# An antibody Fv against a Caballeronia acyl carrier protein

The starting design is an antibody Fv that sits across a helical stretch of an acyl carrier protein from an unclassified Caballeronia. Nothing here comes from a binding measurement; every structure and every effect is predicted.

Target sequence: MLAAKLMDLLKSVRPESDFSRSEDFLEDGLLDSFDMLTLVSTIDDEFDISIDGLDIVPDHFRNVQAISLLIARYGVTQ

Starting design: VH: QVQLVESGGGSVQPGRSLRLSCEASGFTFSSALMHWVRQPPGKGLEWVSSIFPKSNLIAYADSVKGRFTISRDNARNSLYLQMNSLRLEDTAFYYCAKHDLTPNYLGEISWYWGQGTLVTVSS VL: QSVLTQPPSASGTPGQRVTISCSGSSSDIRRASIYWYQQLPGTAPKLLIYRDDQRPSGVPDRFSGSRSGTSASLAISGLRSEDEADYYCAAFLLGDELELVFGTGTKVTVL

Structure prediction before any mutation:
Amino acid sequence: MLAAKLMDLLKSVRPESDFSRSEDFLEDGLLDSFDMLTLVSTIDDEFDISIDGLDIVPDHFRNVQAISLLIARYGVTQ
Amino acid sequence: QVQLVESGGGSVQPGRSLRLSCEASGFTFSSALMHWVRQPPGKGLEWVSSIFPKSNLIAYADSVKGRFTISRDNARNSLYLQMNSLRLEDTAFYYCAKHDLTPNYLGEISWYWGQGTLVTVSS
Amino acid sequence: QSVLTQPPSASGTPGQRVTISCSGSSSDIRRASIYWYQQLPGTAPKLLIYRDDQRPSGVPDRFSGSRSGTSASLAISGLRSEDEADYYCAAFLLGDELELVFGTGTKVTVL
């Protein structure tokens, strides 16, 4: 459920990208650095959280597993 | 129509402080990534600082870290720059800018700038 | 301290094609999109190109962007006198911290 919702959010940021086959969205060029900022804002709004700026680094947003681990620290599960 | 109106510029001596304000209208301010960008007269653009919608990410250029503080008041649609320990090299036009974090209905990302306010630091 | 380097000037006659290069010094620039801004004399900058090669509504198709690695280029075809302006590339870099980098700027003169 959470993974599917995160895929929907990724698609909303970059509709033309296929995230399903990537282990590293940034290295694979599916997101650029600005898209990552858009994704953070989208996640903050969707889950009503406020990701700490120190956590807004590439390693936390490279794939769905990394994003899931990050937002679990803010109480977002499932 | 997006409007960004900067104010608070003026002439000050080195070591003094100024506070810039930017009043925003015509868009959802609380959802925008906001920037201060400066331009010394006759010179190029230089990024100063950026702040996320929830103030959860704030970044500064190395040249202003520790001296300048960006903040926002989403209830008042206002962006601020507190400039302390001003130096001669801080003399510039200071622009308030907004950057859409999400595409508009045409799928476009846009960026809007105010008209700027002049800060002059001189002995 | 990332830098985007542009030639300080470029020129052409009406109808010619002018190109402006933008070269990055950081590997982080490879993972960032390049934006281009036009600044007419006495005005605030205006977005011309986003995401390397996309034009917003209202920007004429004689403006085009391209990208190769850490280098980008803005082309102005069919040069007109109203194109005389300063042009800046820019990038958002996200390493340990967010950084917005503007290029050094290019003054385009129409002869």
């Amino acid at each position: 459920m959470l993974a599917a919702k995160l895929m929907d959010l990724l698609k909303s940021v970059r509709p033309e990208s296929d995230f399903s086959r990537s282990e590293d969205f940034l290295e694979d060029g599916l997101l650029d650095s600005f898209d990552m900022l858009t994704l953070v804002s989208t996640i903050d709004d969707e889950f009503d959280i406020s990701i700490d700026g120190l956590d807004i680094v590439p390693d936390h947003f490279r794939n769905v597993q990394a994003i899931s681990l990050l937002i679990a620290r803010y109480g977002v599960t499932q | 129509q997006v409007q960004l109106v900067e104010s608070g510029g003026g002439s000050v001596q080195p070591g003094r402080s100024l506070r810039l304000s930017c009043e925003a209208s015509g868009f959802t301010f609380s959802s925008a990534l906001m920037h201060w960008v400066r331009q010394p007269p006759g010179k190029g653009l230089e990024w100063v600082s950026s702040i996320f919608p929830k103030s959860n990410l704030i970044a500064y250029a190395d040249s202003v870290k520790g001296r300048f503080t960006i903040s926002r008041d989403n209830a008042r649609n206002s962006l601020y720059l507190q400039m302390n320990s001003l130096r001669l090299e801080d003399t510039a036009f200071y622009y308030c800018a907004k950057h859409d974090l999400t595409p508009n209905y045409l799928g476009e990302i846009s960026w809007y700038w105010g008209q700027g306010t002049l800060v002059t630091v001189s002995s | 301290q990332s830098v985007l380097t542009q030639p300080p000037s470029a020129s052409g006659t009406p109808g010619q094609r002018v190109t402006i290069s933008c070269s990055g010094s950081s590997s982080d620039i490879r993972r960032a999109s390049i934006y281009w801004y036009q600044q007419l004399p006495g005005t605030a900058p205006k977005l011309l190109i986003y995401r390397d090669d996309q034009r917003p509504s209202g920007v004429p198709d004689r403006f085009s962007g391209s990208r190769s690695g850490t280098s980008a280029s803005l082309a102005i075809s069919g040069l007109r006198s109203e194109d005389e302006a300063d042009y800046y590339c820019a990038a958002f870099l996200l390493g340990d911290e967010l950084e917005l980098v503007f290029g050094t700027g290019t003054k385009v003169t129409v002869l």

Binder residues carry H: or L: for the heavy or light chain, and target residues have no prefix. Numbering is sequential along each chain rather than following an antibody scheme.

CDR-H3 and CDR-L3 gather around the target's exposed Phe34, Met36 and Leu37. Farther along the helix, CDR-H2 lays H:Phe52 over Leu37, Val40 and Ser41, and hydrogen bonds to Asp44 and the backbone beyond it. On the other side, CDR-L1 and CDR-L2 meet the acidic Glu27, Asp32 and Asp35. Each candidate is built on the incumbent, the best design so far, and compared with it.

## H:L101H + L:L94W

The sequence containing H:L101H + L:L94W is predicted to bind more loosely than the starting design. In CDR-H3, H:Leu101 covers Phe34, Leu37 and Ser41, whereas histidine packs only against Thr38. In CDR-L3, tryptophan keeps the leucine's Met36 contact and also reaches Leu37 and Ile56 through Pro58. That broader reach may not repay the lost central packing, though the two changes cannot be separated.

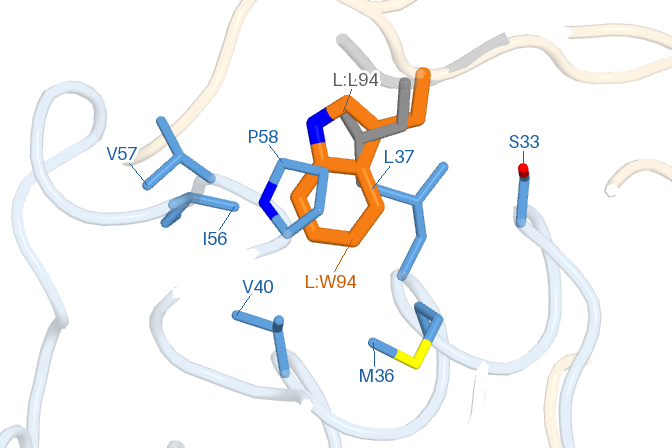
L:L94W near Met36, Leu37 and Ile56 through Pro58, with the old side chain gray, the new one orange and target residues blue. Dashes in these pictures mark polar contacts in a single prediction; the discussion ignores those that don't recur across predictions.

## H:F52R + H:D100E

The H:F52R + H:D100E pair compromises predicted affinity. Arginine forms a salt bridge with Asp44 and keeps Val40, but gives up the ring's packing on Leu37 and Ser41. Its neighbors H:Lys54 and H:Asn56 trade backbone hydrogen bonds for other polar contacts. H:100 only grazes Phe34 as either acid, so I suspect the rearranged CDR-H2.

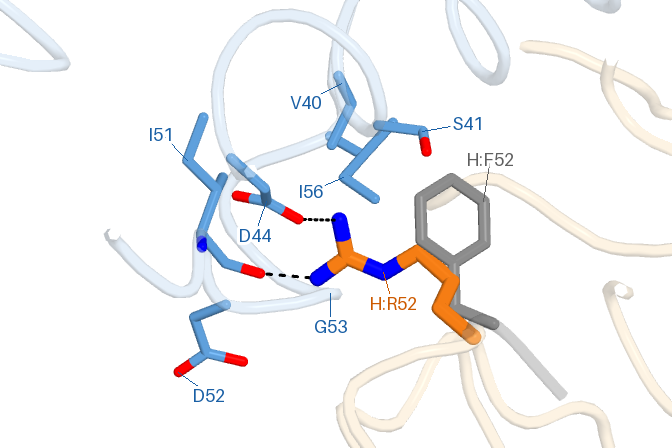
H:F52R beside Val40, Ser41, Asp44 and Ile51.

## L:F92L

Variant L:F92L, modelled against the target, shows essentially no change in affinity. Leucine preserves this CDR-L3 position's packing on Phe34 and adds Leu37, so an aliphatic side chain seems to serve about as well as a ring. The incumbent keeps phenylalanine.

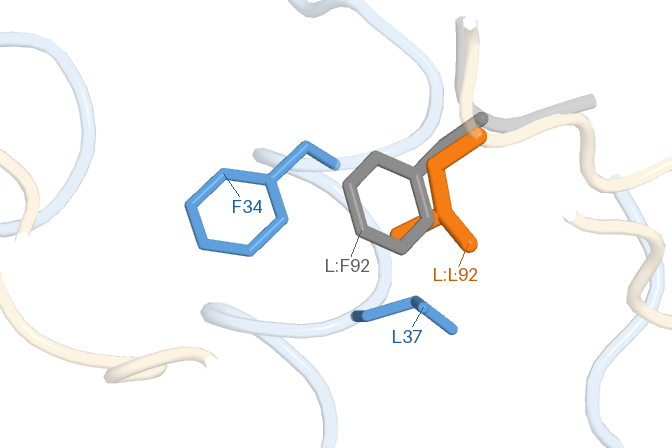
L:F92L with Phe34 and Leu37.

## H:K54S

For the H:K54S variant, predicted binding deteriorates. The lysine lies against Asp44 and hydrogen bonds to the backbone of Asp44 and Ile49. Serine replaces all this with a hydrogen bond to Ser50. A long, positive side chain probably suits this acidic end of the helix, where carbonyl oxygens are available as acceptors.

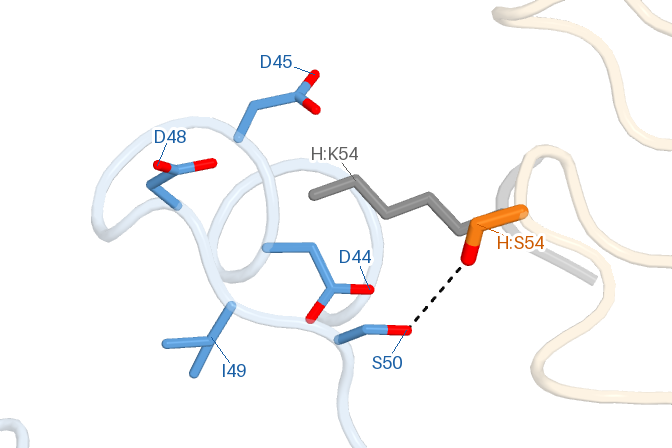
H:K54S near Asp44, Asp48, Ile49 and Ser50.

## H:G107D + H:I109L

Per the model, binding after H:G107D + H:I109L moves upward, and this candidate becomes the incumbent. Neither new residue touches the target steadily, and the old isoleucine's contact with Phe34 is gone. Instead H:Trp111 now packs on Phe34 and H:Pro103 on Ser12, while H:Leu101 loses its backbone hydrogen bond to Thr38. The pair may act indirectly, by reshaping CDR-H3.

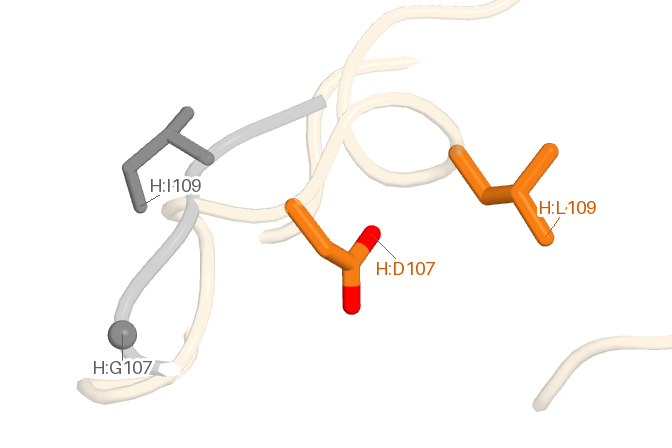
H:G107D + H:I109L, with the old binder laid onto the new pose and no target residue close enough to draw.

## H:K54N + H:P103V

If H:K54N + H:P103V is applied, binding is expected to go down. Asparagine behaves like serine at H:54, bonding to Ser50 and abandoning Asp44 and Ile49. Valine at H:103 loses the proline's contact with Ser12, although H:Leu101 recovers its bond to Thr38. The serine result suggests that removing the lysine could be enough, but the proline may matter too.

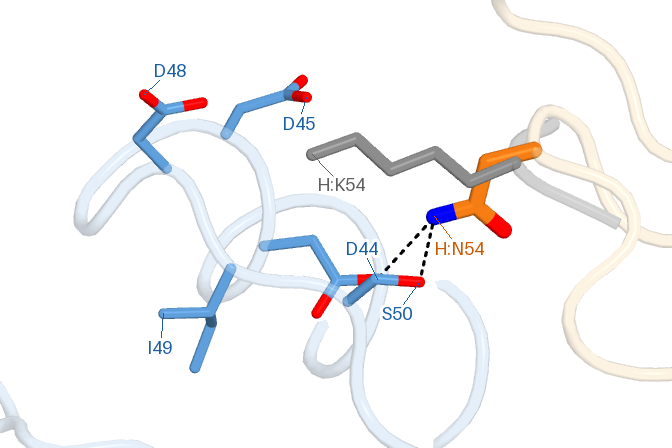
H:K54N near Asp44, Ile49 and Ser50.

## H:L57F + L:S33P

The sequence containing H:L57F + L:S33P binds more loosely in the prediction. Phenylalanine in CDR-H2 meets the same Gly53 and Ile56 as leucine. In CDR-L1, proline packs against Asp32 and Phe34 but cannot donate the serine's hydrogen bond to Asp32. L:Arg51 picks up a salt bridge to that aspartate, yet the lost bond or a stiffer loop may cost more.

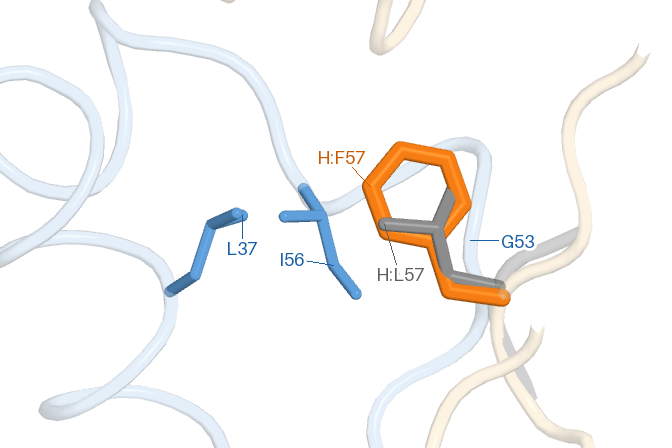
H:L57F beside Leu37, Gly53 and Ile56.

## L:E99R

The L:E99R change spares predicted affinity, and the incumbent stays. Neither glutamate nor arginine at this CDR-L3 position makes steady contact with the target. Adding positive charge away from the contact surface appears to do little, even against so acidic a protein.

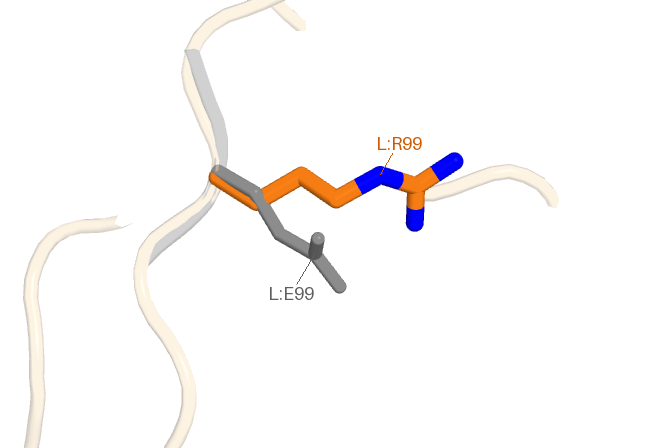
L:E99R, with no target residue close enough to draw.

## H:H99T + L:E99S

Variant H:H99T + L:E99S gives about the same computed affinity and is not carried forward. Threonine in CDR-H3 packs against Phe34 just as histidine does, while L:99 remains out of contact. The imidazole ring therefore looks dispensable.

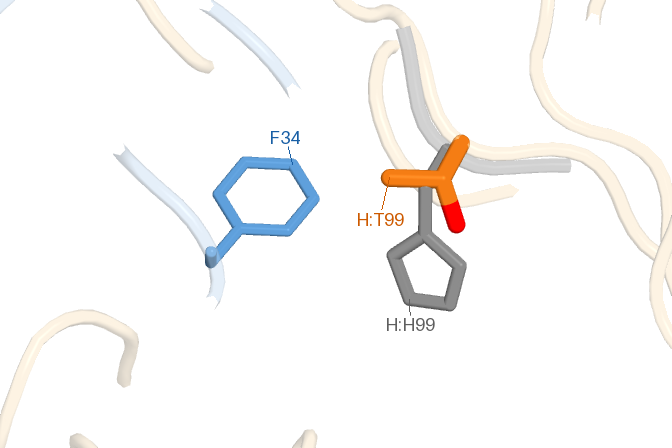
H:H99T against Phe34.

## H:W111F

For the H:W111F variant, predicted binding improves, making it the new incumbent. Both aromatic side chains pack on Phe34, so the contacts alone do not explain the gain. Perhaps the smaller ring fits more comfortably among the CDR-H3 residues crowded around that phenylalanine.

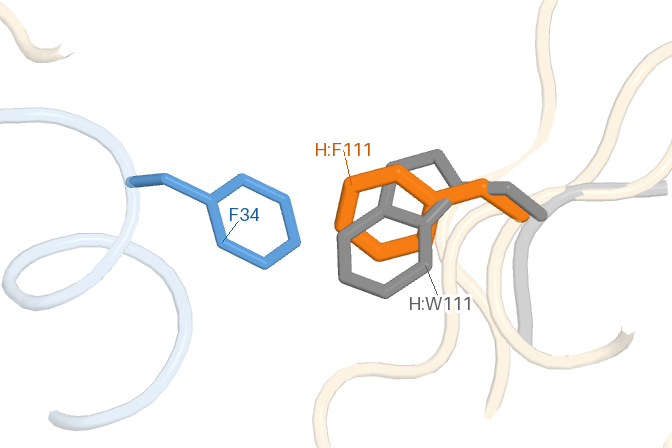
H:W111F against Phe34.

## H:T102P + L:E99R

Per the model, H:T102P + L:E99R moves binding downward. Threonine and proline both merely brush Thr38, and L:99 still has no steady partner, but neighboring H:Pro103 loses a contact with Val13. Since L:E99R was neutral alone, the likelier cause is the new proline constraining CDR-H3.

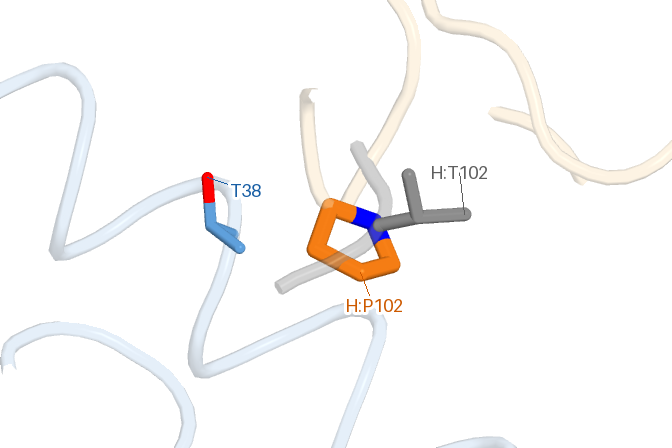
H:T102P near Thr38.

## H:H99S + L:A32S

With H:H99S + L:A32S applied, binding is expected to go up, and both changes enter the incumbent. H:Ser99 maintains contact with Phe34. In CDR-L1, where alanine only skimmed the target's Ser33, serine hydrogen bonds to it. L:Arg31 gains a backbone-to-backbone bond with Ser33 as L:Phe92 loses its own backbone bond there. Better polar pairing is a plausible explanation, though neither change is tested alone.

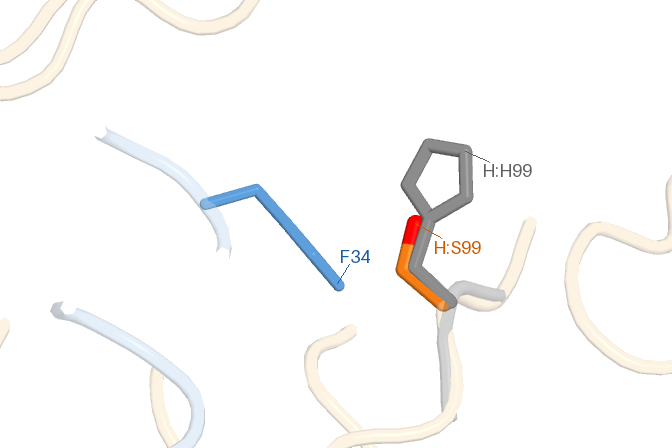
H:H99S against Phe34.

## H:F52I

The sequence containing H:F52I is predicted to bind more loosely. Phenylalanine spans Leu37, Val40 and Ser41, while isoleucine makes only glancing contact with Val40 and Ile56. Hydrophobicity alone is evidently insufficient. Together with the arginine candidate, this suggests that the helix face favors a broad, flat ring.

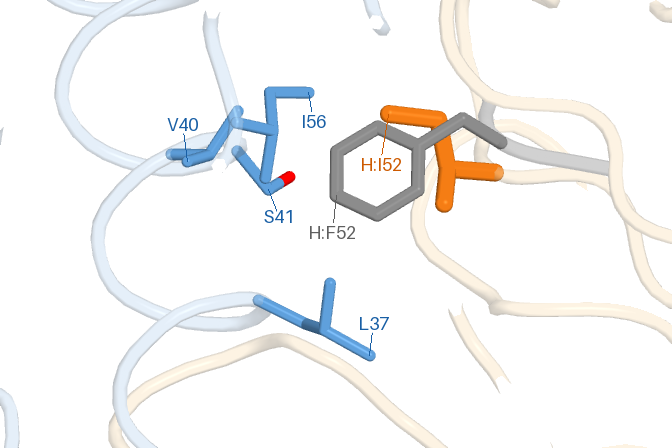
H:F52I near Leu37, Val40, Ser41 and Ile56.

## H:L33R + L:R31F

The H:L33R + L:R31F pair severely compromises predicted affinity. In CDR-H1, leucine sits just at the edge of Phe34 and Leu37; arginine packs on both and hydrogen bonds to Thr38 and the Leu37 backbone. Meanwhile H:Leu101 loses Leu37 and Thr38, and H:Phe52 loses Ser41. L:Phe31 trades the Glu27 salt bridge for packing on Leu26 and Glu27. A bulky charge intruding on the nonpolar center may be the main problem.

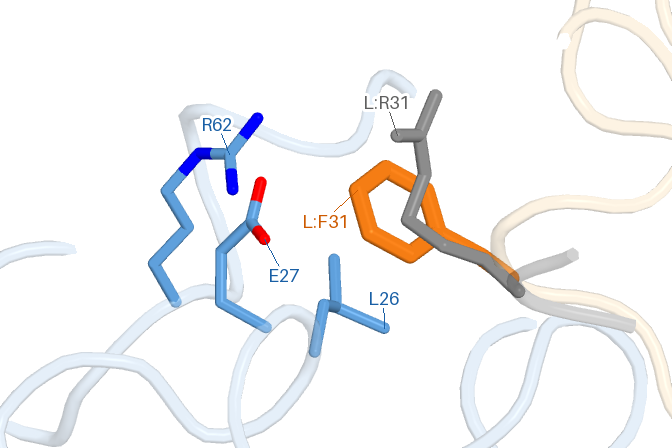
L:R31F near Leu26, Glu27 and Arg62.

## H:L101I + L:R31S

Variant H:L101I + L:R31S shows little change in modelled affinity and does not displace the incumbent. Isoleucine holds Phe34, Thr38 and Ser41 but drops Leu37. L:Ser31 keeps a backbone hydrogen bond to the target's Ser33 without the Glu27 salt bridge. Unless the changes offset each other, that bridge matters little, and its loss is unlikely to explain the previous candidate's steep fall.

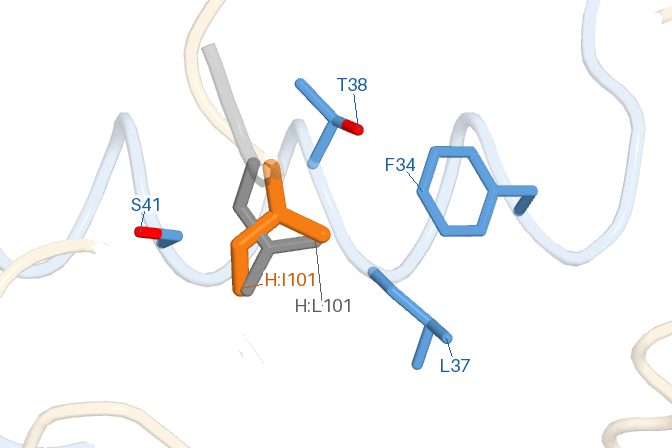
H:L101I among Phe34, Leu37, Thr38 and Ser41.

## H:N56Y + L:L94M

For the H:N56Y + L:L94M variant, predicted binding deteriorates sharply. H:Asn56 hydrogen bonds to Asp44 and the Ile51 backbone, and its own backbone pairs with Gly53. Tyrosine loses all of these and barely reaches the target. Methionine at L:94 keeps Met36 and exchanges Leu37 for Ser33 and Ile56. The dismantled CDR-H2 network seems the larger disturbance.

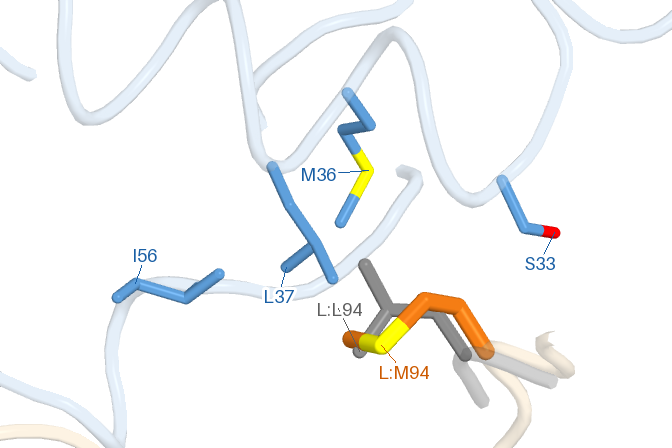
L:L94M beside the target's Ser33, Met36, Leu37 and Ile56.

## H:L33P + H:N56V

Per the model, binding after H:L33P + H:N56V moves far downward. Valine also loses the asparagine's hydrogen bonds and only grazes Gly53, while proline withdraws H:33 from Phe34 and Leu37. H:Phe52 slips off Val40 and Ser41, and H:Lys54 trades Ile49 for Asp45 and Ser50. Losing H:Asn56 again accompanies a large drop, but so does replacing H:Leu33, and either could be responsible.

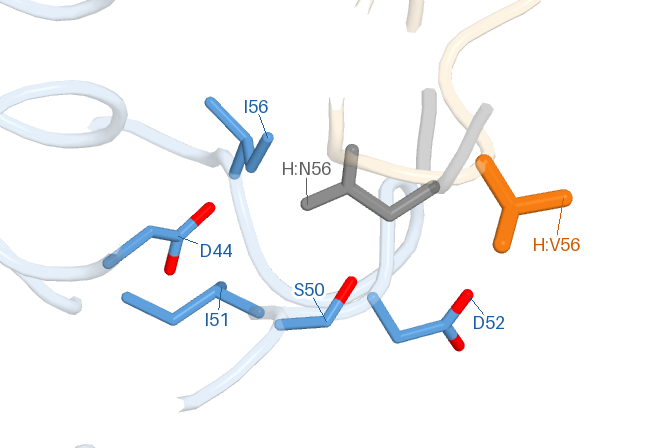
H:N56V near Asp44, Ser50, Ile51 and Asp52.

## H:D100I + L:G95P

If H:D100I + L:G95P is applied, binding is expected to go down. H:100 stays at the margin of Phe34. In CDR-L3, glycine lightly touches Ile56 through Pro58, and proline only Pro58. Such faint contacts explain little; both changes could alter loop conformation.

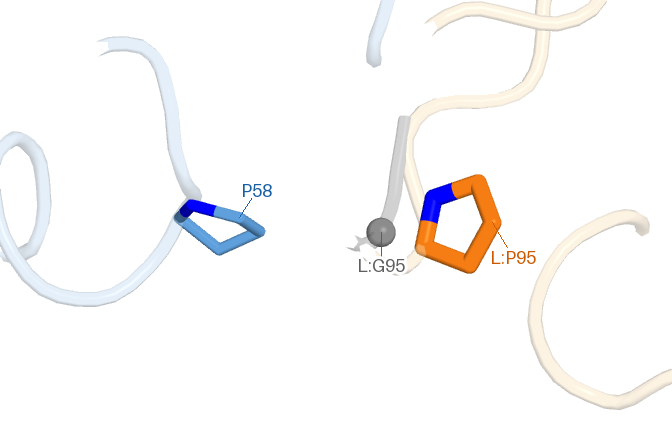
L:G95P near Pro58.

## The resulting design

The best design overall carries H:H99S + H:G107D + H:I109L + H:W111F + L:A32S. It is predicted to bind far better than the starting design, with a confidently modelled interface.

Final design: VH: QVQLVESGGGSVQPGRSLRLSCEASGFTFSSALMHWVRQPPGKGLEWVSSIFPKSNLIAYADSVKGRFTISRDNARNSLYLQMNSLRLEDTAFYYCAKSDLTPNYLDELSFYWGQGTLVTVSS VL: QSVLTQPPSASGTPGQRVTISCSGSSSDIRRSSIYWYQQLPGTAPKLLIYRDDQRPSGVPDRFSGSRSGTSASLAISGLRSEDEADYYCAAFLLGDELELVFGTGTKVTVL

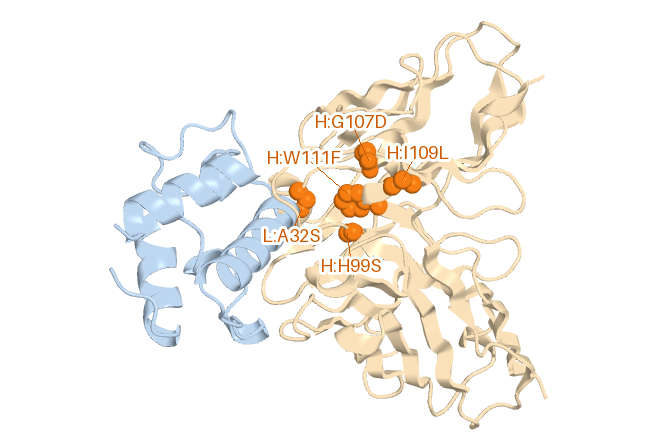
The whole final complex, with the target pale blue, the binder pale orange and side chains that differ from the start as orange spheres.

## What this target wants from a binder

The predictions favor close, mostly nonpolar packing around Phe34, Met36 and Leu37, supplied by H:Leu101, H:Phe111, L:Phe92, L:Leu94 and L:Leu98. Phenylalanine outperforms tryptophan at H:111, a small side chain suffices at H:99, and leucine can stand in at L:92 or isoleucine at H:101.

In CDR-H2, they favor an aromatic ring at H:52 over Leu37, Val40 and Ser41, a long positive side chain at H:54, and the compact amide of H:Asn56 between Asp44 and the Ile51 backbone. On the light-chain side, the favored design uses small hydroxyl side chains at L:32 and L:33 for the target's Ser33 and Asp32. L:Arg30 and L:Arg31 meet Glu27 and L:Arg51 meets Asp35, although the L:Arg31 side chain appears expendable.

The models argue against shortening H:Lys54 or removing the H:Phe52 ring. With less certainty, because these changes come in pairs, they also disfavor replacing H:Asn56 or H:Leu33, putting polar bulk into the nonpolar center, and adding prolines to the binding loops. Extra contacts or salt bridges bring no predicted benefit here when they displace existing packing and backbone hydrogen bonds.